# Shaping a minibinder against a DUF6314 protein

The target was a DUF6314 domain-containing protein from the Pseudonocardiaceae, and the sequence used may be just one domain of it.

Target sequence: MHNPPSDDEARLFAALPGEWTITRTLPGLGRMTGSARFRPGGPDLLHYREDGKLTLDGGQVLDVYREYHYRLEPGLIRICFAEPGPPRTLHVLRLNQAAASDVHLCGRDTYAGHYEFPDDDRFTVRMRVTGPAKDYSIETTYERAR

Starting minibinder, 63 residues: MKLNLPAKIPIRTKDGRITATQTPIEVDDDNIKFKVIEYDENGKVIEEKIVTFPRDKVTIKLP

The two are predicted to dock like this:
Amino acid sequence: MHNPPSDDEARLFAALPGEWTITRTLPGLGRMTGSARFRPGGPDLLHYREDGKLTLDGGQVLDVYREYHYRLEPGLIRICFAEPGPPRTLHVLRLNQAAASDVHLCGRDTYAGHYEFPDDDRFTVRMRVTGPAKDYSIETTYERAR
Amino acid sequence: MKLNLPAKIPIRTKDGRITATQTPIEVDDDNIKFKVIEYDENGKVIEEKIVTFPRDKVTIKLP
């Protein structure tokens, strides 16, 4: 059996660097527009940063940001929180037909992600967050800026 | 307006121990409010409080 799935993750990882525009929908709360950037942070490591404006349903605009570390490992991409201390994994991506899903448990909350990479210039992330006091979905579309 | 934003952010020591969490809970034209929960060395809650900031003085970290 040929094992090309490990090549798919490496190929994706090599294609991510650069600038991306973001559109994000948070039903019941608002919408966000902004930009994201993957920058090399060392061998098999990308630093991810996004910055944007979250326009709430009430009209207020918040400045927002987010950071992750993406790490290429054999047969997968590991997405980690960008925080001090031991690295914590958000999701592990193993591609099947240019898509991947994973679940992250945080206390009593569940962060289920579905990632789709139809080509090198666009990808989407759907996140479902459920817990005792939470049930919402977030859809983010990334489009390469240049 | 009340916020149900997925933005509960841990505050950590250099070695990664959580000392507090902050969550944006309310926003109006001028201000944003956070719920801040503080923890002792064993992870027990020692305080819960509401902190208010001018909106133009903060950038919200998303999880």

The site lay mostly on the target's strands. It included nonpolar residues such as Leu29, Leu54 and Leu56, an exposed stretch from Gln60 to Arg66, the rings of Tyr111 and Tyr136, and a loop bearing Glu83 and Pro84.

Every structure and outcome here was computed, and none was measured. Each candidate was made from the best design so far, called the parent, and compared with it. All replacements were in the binder.

## 1. Leu3→Asp and Pro6→Arg

Both residues sat in the binder's N-terminal loop, Leu3 against target Leu56 and Pro6 against target Tyr136. Per the model, the pair probably lowered affinity sharply. No reliable complex emerged. Two nonpolar contacts had been handed to charged groups, which are costly to take out of water, though either replacement could have been responsible.

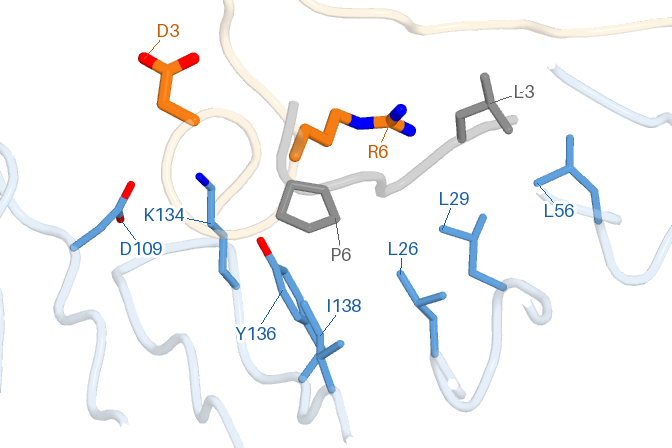
Leu3→Asp and Pro6→Arg overlaid on the parent's pose near target Leu56 and Tyr136, with old side chains gray, new ones orange and target residues blue. These views use one predicted model apiece and draw its polar contacts as dashes; the text follows the consensus of the predictions, so the two can differ.

## 2. Leu3→Ser, Leu5→Ile and Leu62→Ala

Leu3 touched target Leu56, and Leu5 rested on target Leu29 and Leu54. In the C-terminal tail, Leu62 lay against target Val64 and Arg66 and hydrogen-bonded, backbone to backbone, with Tyr65. The predicted effect on affinity was strongly detrimental. The binder could not be placed with confidence, plausibly because both ends lost nonpolar surface at once.

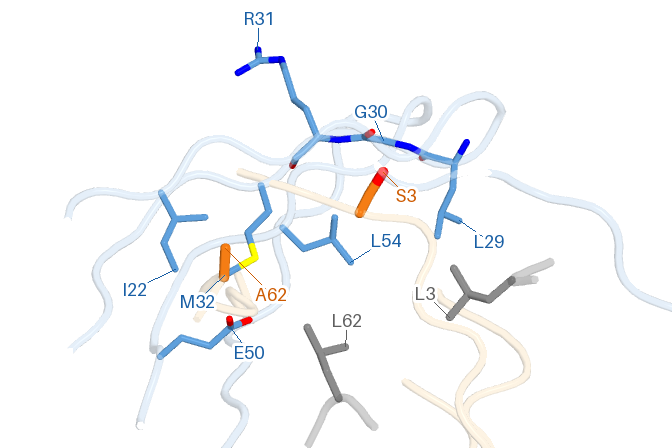
Leu3→Ser and Leu62→Ala overlaid on the parent's pose, with target Leu29, Met32 and Leu54.

## 3. Asn4→Asp and Pro63→Ile

Asn4 only grazed target Leu29, Ala133 and Tyr136, while the terminal Pro63 made a backbone hydrogen bond to target Tyr68. With both replacements introduced, predicted binding improved, and this candidate became the parent. Asp4 settled against Tyr136, and Ile63 touched target Tyr111 while its backbone bonded to Arg66. A closer fit at either end could explain the gain.

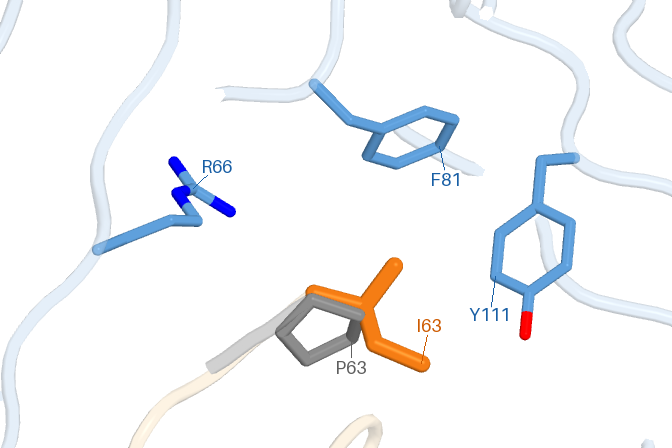
Pro63→Ile with target Arg66, Phe81 and Tyr111.

## 4. Ile11→Lys and Arg55→Ile

Ile11, in the first strand, had no lasting target contact. The loop residue Arg55 lay on target Gln60 and Leu62 and hydrogen-bonded to the backbone of Val61. Per the model, the pair probably boosted affinity, and both were kept.

Lys11 stayed clear of the target. Ile55 gave up the hydrogen bond but still touched Gln60 and Leu62, and a nonpolar side chain may suit that leucine better. Binder Met1, Val27 and Asp28 also gained contacts with target Leu29, Leu56 and Gln60, respectively.

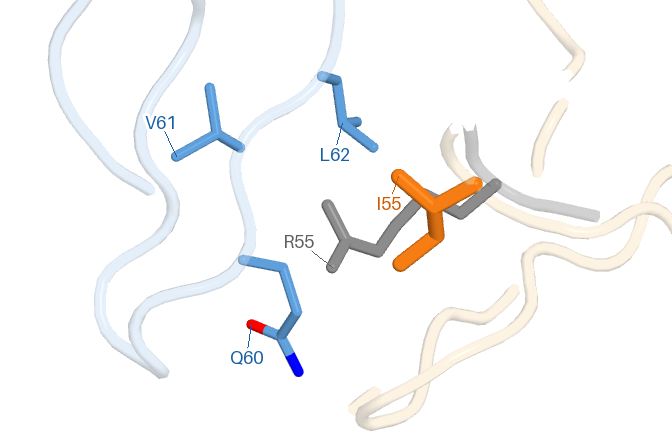
Arg55→Ile with target Gln60, Val61 and Leu62.

## 5. Leu3→Asn, Ile55→Arg and Val58→Leu

Leu3 sat on target Leu56, Ile55 sat on Gln60 and Leu62, and Val58 brushed Asp63. The expected effect on affinity was severely detrimental, with no dependable pose. Arg55 had been compatible with docking in earlier designs, so suspicion fell more on Leu3, whose polar replacements had now featured in three such results.

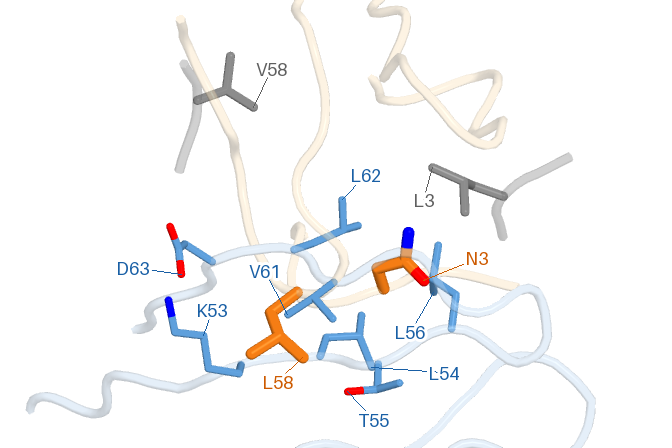
Leu3→Asn and Val58→Leu overlaid on the parent's pose, with target Leu56, Leu62 and Asp63.

## 6. Arg12→Tyr, Thr23→Ile and Phe53→Lys

Arg12, in the first strand, touched target Glu83 and Pro84. It formed a salt bridge with Glu83 but also sat near the like charge of target Arg88. Thr23 and Phe53, in other strands, made no consistent target contact. When all three were replaced, modelled binding improved, giving a new parent.

Tyr12 lay on Pro84, while Ile23 and Lys53 remained off the interface. Binder Met1, Ile32 and Ile63 each lost a contact. Aromatic rings pack well against proline, which may have helped, although the three replacements were not separated here.

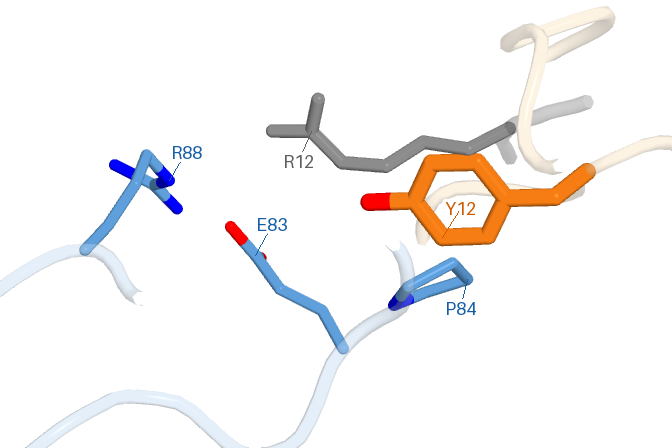
Arg12→Tyr with target Glu83, Pro84 and Arg88.

## 7. Tyr12→Arg

This replacement alone undid the tyrosine resting on target Pro84. Per the model, it probably lowered affinity. The restored arginine hardly reached Pro84 and did not recover its salt bridge, though binder Met1 regained target Leu29. This isolated Tyr12 as a contributor, probably through ring packing.

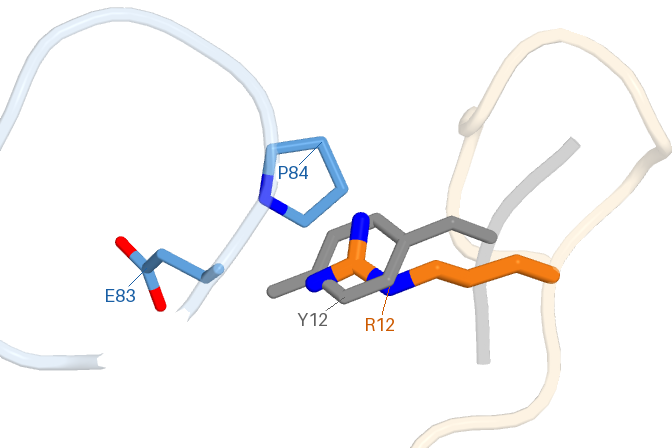
Tyr12→Arg with target Glu83 and Pro84.

## 8. Met1→Ser and Ile32→Ala

Met1 skimmed target Gly58 and Gln60, and Ile32, in the third strand, no longer touched the target consistently. The predicted effect on affinity was heavily detrimental, and no credible complex formed. Such faint contacts did not explain this. Shrinking Ile32 may have loosened the binder's own fold.

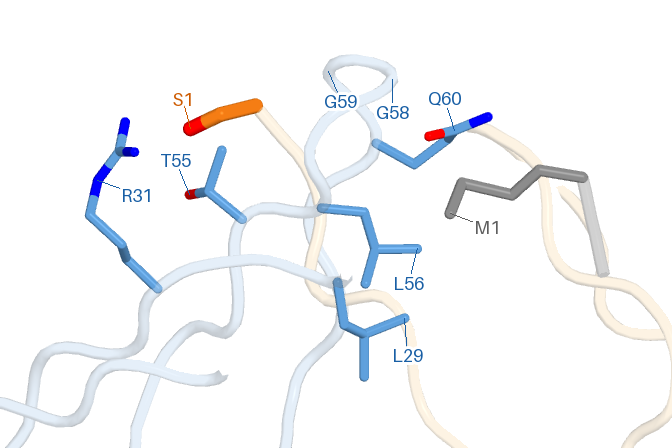
Met1→Ser overlaid on the parent's pose, with target Leu56, Gly58 and Gln60.

## 9. Asp4→Ala and Pro6→Arg

Asp4 now only brushed target Leu29, Ala133, Lys134 and Tyr136, while Pro6 lay against Tyr136. With the pair introduced, predicted binding declined. Ala4 remained peripheral, and Arg6 reached both Tyr111 and Tyr136, so the contacts offered no clear reason. Proline's stiffening of the loop may have been missed. Because Arg6 still allowed docking here, Leu3→Asp looked the likelier cause of candidate 1's result.

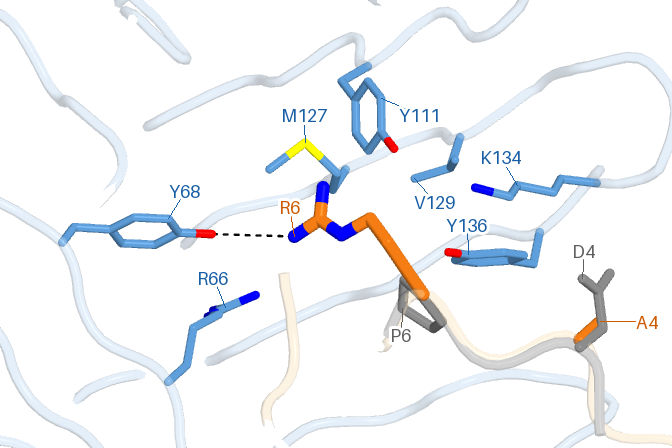
Asp4→Ala and Pro6→Arg with target Tyr111, Lys134 and Tyr136.

## 10. Pro10→Ser

Pro10, in the first strand, had no persistent target contact. Per the model, replacing it probably did not alter affinity, and the parent was retained. Ser10 was equally remote, suggesting that recognition depended little on this position.

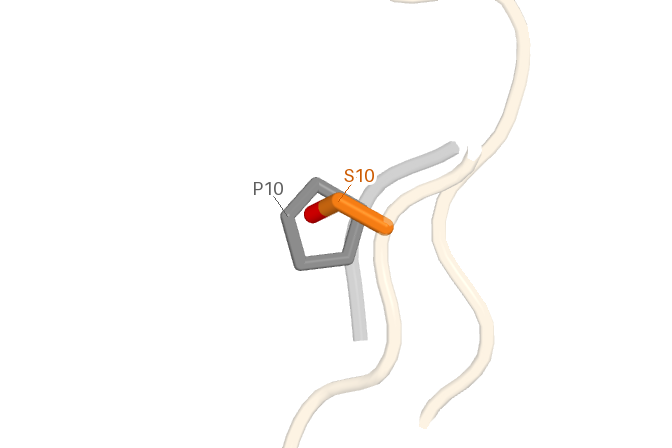
Pro10→Ser, with no target residue near enough to draw.

## 11. Asp4→Ala and Ile60→Met

Asp4 was at the fringe of the site. Ile60, in the tail, paired its backbone with those of target Asp63 and Tyr65. The computed effect on affinity was strongly detrimental, leaving no trustworthy pose. Ala4 had permitted docking in candidate 9, which pointed to Met60. Isoleucine branches at its beta carbon and favors an extended backbone, so it may have held the tail ready for pairing.

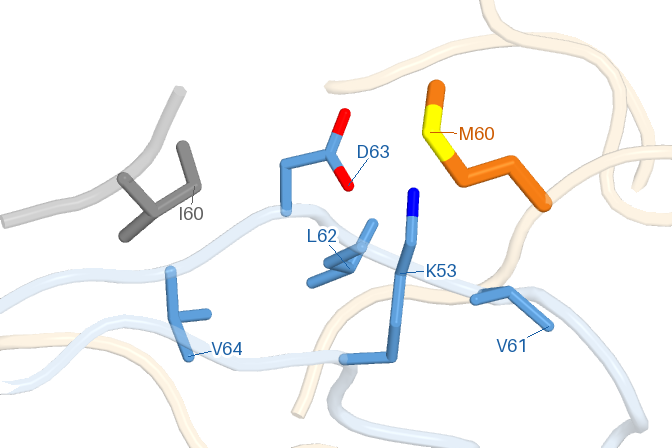
Ile60→Met overlaid on the parent's pose, with target Leu62, Asp63 and Val64.

## 12. Asp4→His and Ile63→Gln

Asp4 lightly touched the area around target Tyr136, and Ile63 made a backbone hydrogen bond to target Arg66. With both replaced, predicted binding held steady, and neither replacement was kept. His4 grazed Leu29 and Tyr136, while the Gln63 backbone bonded to Arg66 and Tyr68. Both positions seemed tolerant, one being peripheral and the other working largely through its backbone.

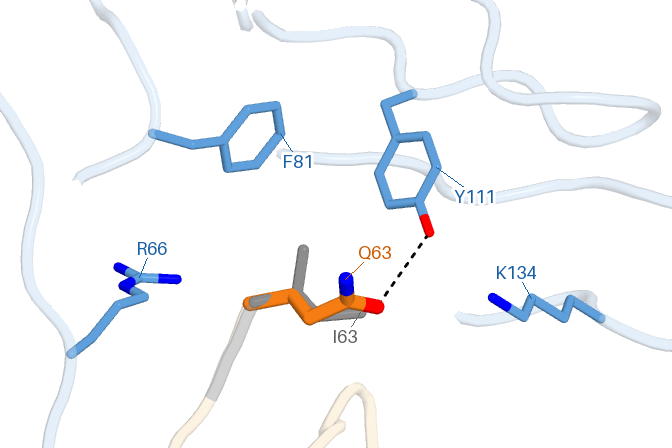
Ile63→Gln with target Arg66, Phe81 and Tyr111.

## 13. Met1→Thr, Asp29→Asn and Ile60→Arg

Met1 and the loop residue Asp29 made glancing contact around target Gln60, and Ile60 paired with target Asp63 and Tyr65. Per the model, the trio probably lowered affinity greatly. No convincing pose was found. Disturbed pairing at position 60 was a plausible cause, although Met1 had also been replaced in candidate 8, with a similar result.

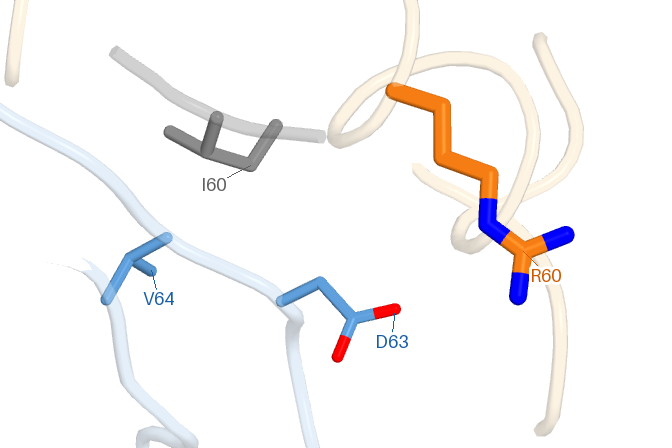
Ile60→Arg overlaid on the parent's pose, with target Asp63 and Val64.

## 14. Val27→Thr and Ile60→Ala

Val27, in the second strand, leaned on target Gln60, while Ile60 made its backbone bonds to Asp63 and Tyr65. The expected effect on affinity was sharply detrimental, and the binder's placement became uncertain. Methionine, arginine and alanine at position 60 had now all accompanied this result. That fitted a need for isoleucine's shape, though none was tested alone.

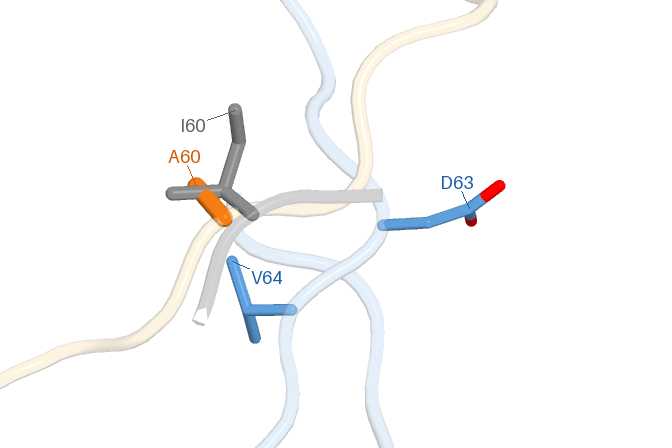
Ile60→Ala with target Asp63 and Val64.

## 15. Leu5→His

Leu5 nestled against target Leu29 and Leu54. When histidine alone was introduced, predicted binding declined steeply. The binder still docked, but His5 touched Leu26 and Leu29 and lost Leu54. A flat, polar ring was probably a poor match for this cluster of leucines.

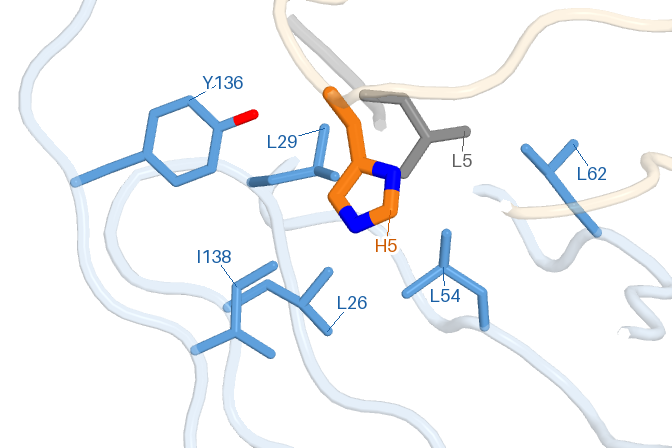
Leu5→His with target Leu26, Leu29 and Leu54.

## 16. Asp28→Glu and Leu62→Ile

The loop residue Asp28 made a backbone hydrogen bond to target Gln60. Binder Leu62 touched target Val64 and Arg66 and paired with Tyr65. Per the model, these replacements probably lowered affinity.

Ile62 kept the same partners. Glu28 lost its bond, although binder Asp29 picked one up to Gln60 and Met1 reached target Leu29. The contacts therefore did not explain the decline, which may have reflected subtle differences in fit.

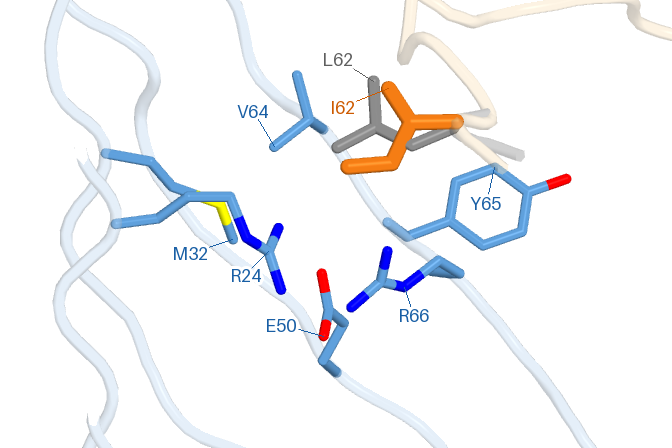
Leu62→Ile with target Val64, Tyr65 and Arg66.

## 17. Gly16→Glu and Ile32→Val

Gly16, in a loop, just reached target Pro84, and Ile32 had no regular target contact. No effect on affinity was expected from the pair, and the parent stayed. Glu16 rested on Pro84 and Val32 grazed target Leu62, so added contact did not guarantee a predicted gain. Valine may have preserved internal packing that alanine could not.

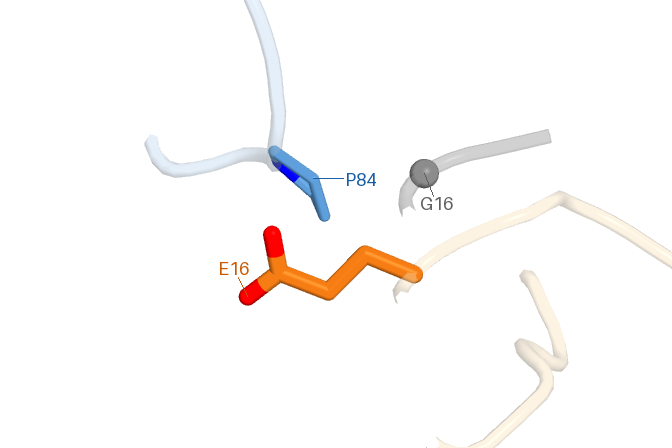
Gly16→Glu with target Pro84.

## 18. Ile9→Glu

Ile9, in the first strand, made no sustained contact with the target. When glutamate was introduced, predicted binding improved, and the replacement was kept. Glu9 hydrogen-bonded to target Tyr65. A carboxylate is a good partner for a tyrosine hydroxyl, and this added bond probably accounted for the gain.

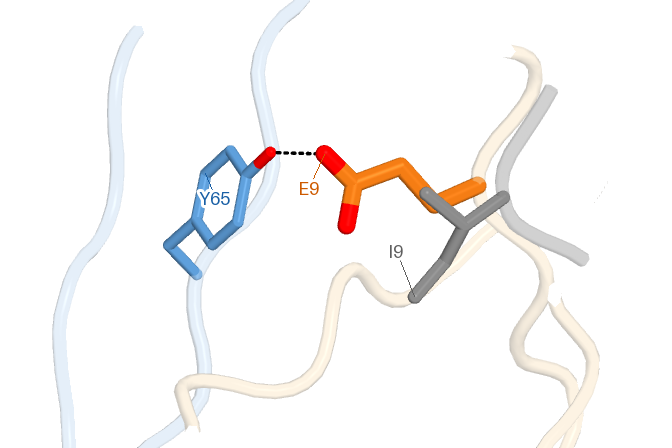
Ile9→Glu with target Tyr65.

## The resulting design

Candidate 18 was the best overall, with a confidently modelled interface and far better predicted binding than the start. It carried Asn4→Asp, Ile9→Glu, Ile11→Lys, Arg12→Tyr, Thr23→Ile, Phe53→Lys, Arg55→Ile and Pro63→Ile.

Final sequence: MKLDLPAKEPKYTKDGRITATQIPIEVDDDNIKFKVIEYDENGKVIEEKIVTKPIDKVTIKLI

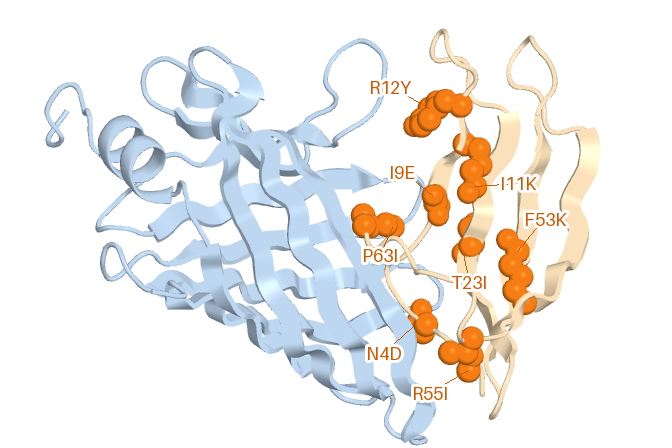
The final complex, with the target pale blue, the binder pale orange and side chains that differ from the start as orange spheres.

## What this target wants

The predictions favored a nonpolar N-terminal loop, with binder Leu3 on target Leu56, Leu5 on Leu29 and Leu54, and Pro6 on Tyr136 and Ile138. They also favored an extended tail, binder residues 59 to 63, running along the target's Asp63 to Arg66. Ile60 and Leu62 supplied its backbone pairing and were best left unchanged.

Around these anchors, the model preferred an aromatic ring at position 12 for target Pro84 and a hydrogen-bond acceptor at position 9 for target Tyr65. Less certainly, it favored isoleucine at position 55 beside target Leu62. Positions 4, 10, 16 and 63 appeared more permissive.

The predictions argued against polar residues at positions 3 and 5 and against giving up Ile60. They also urged caution in shrinking Met1 or Ile32, although neither held a steady target contact by the end.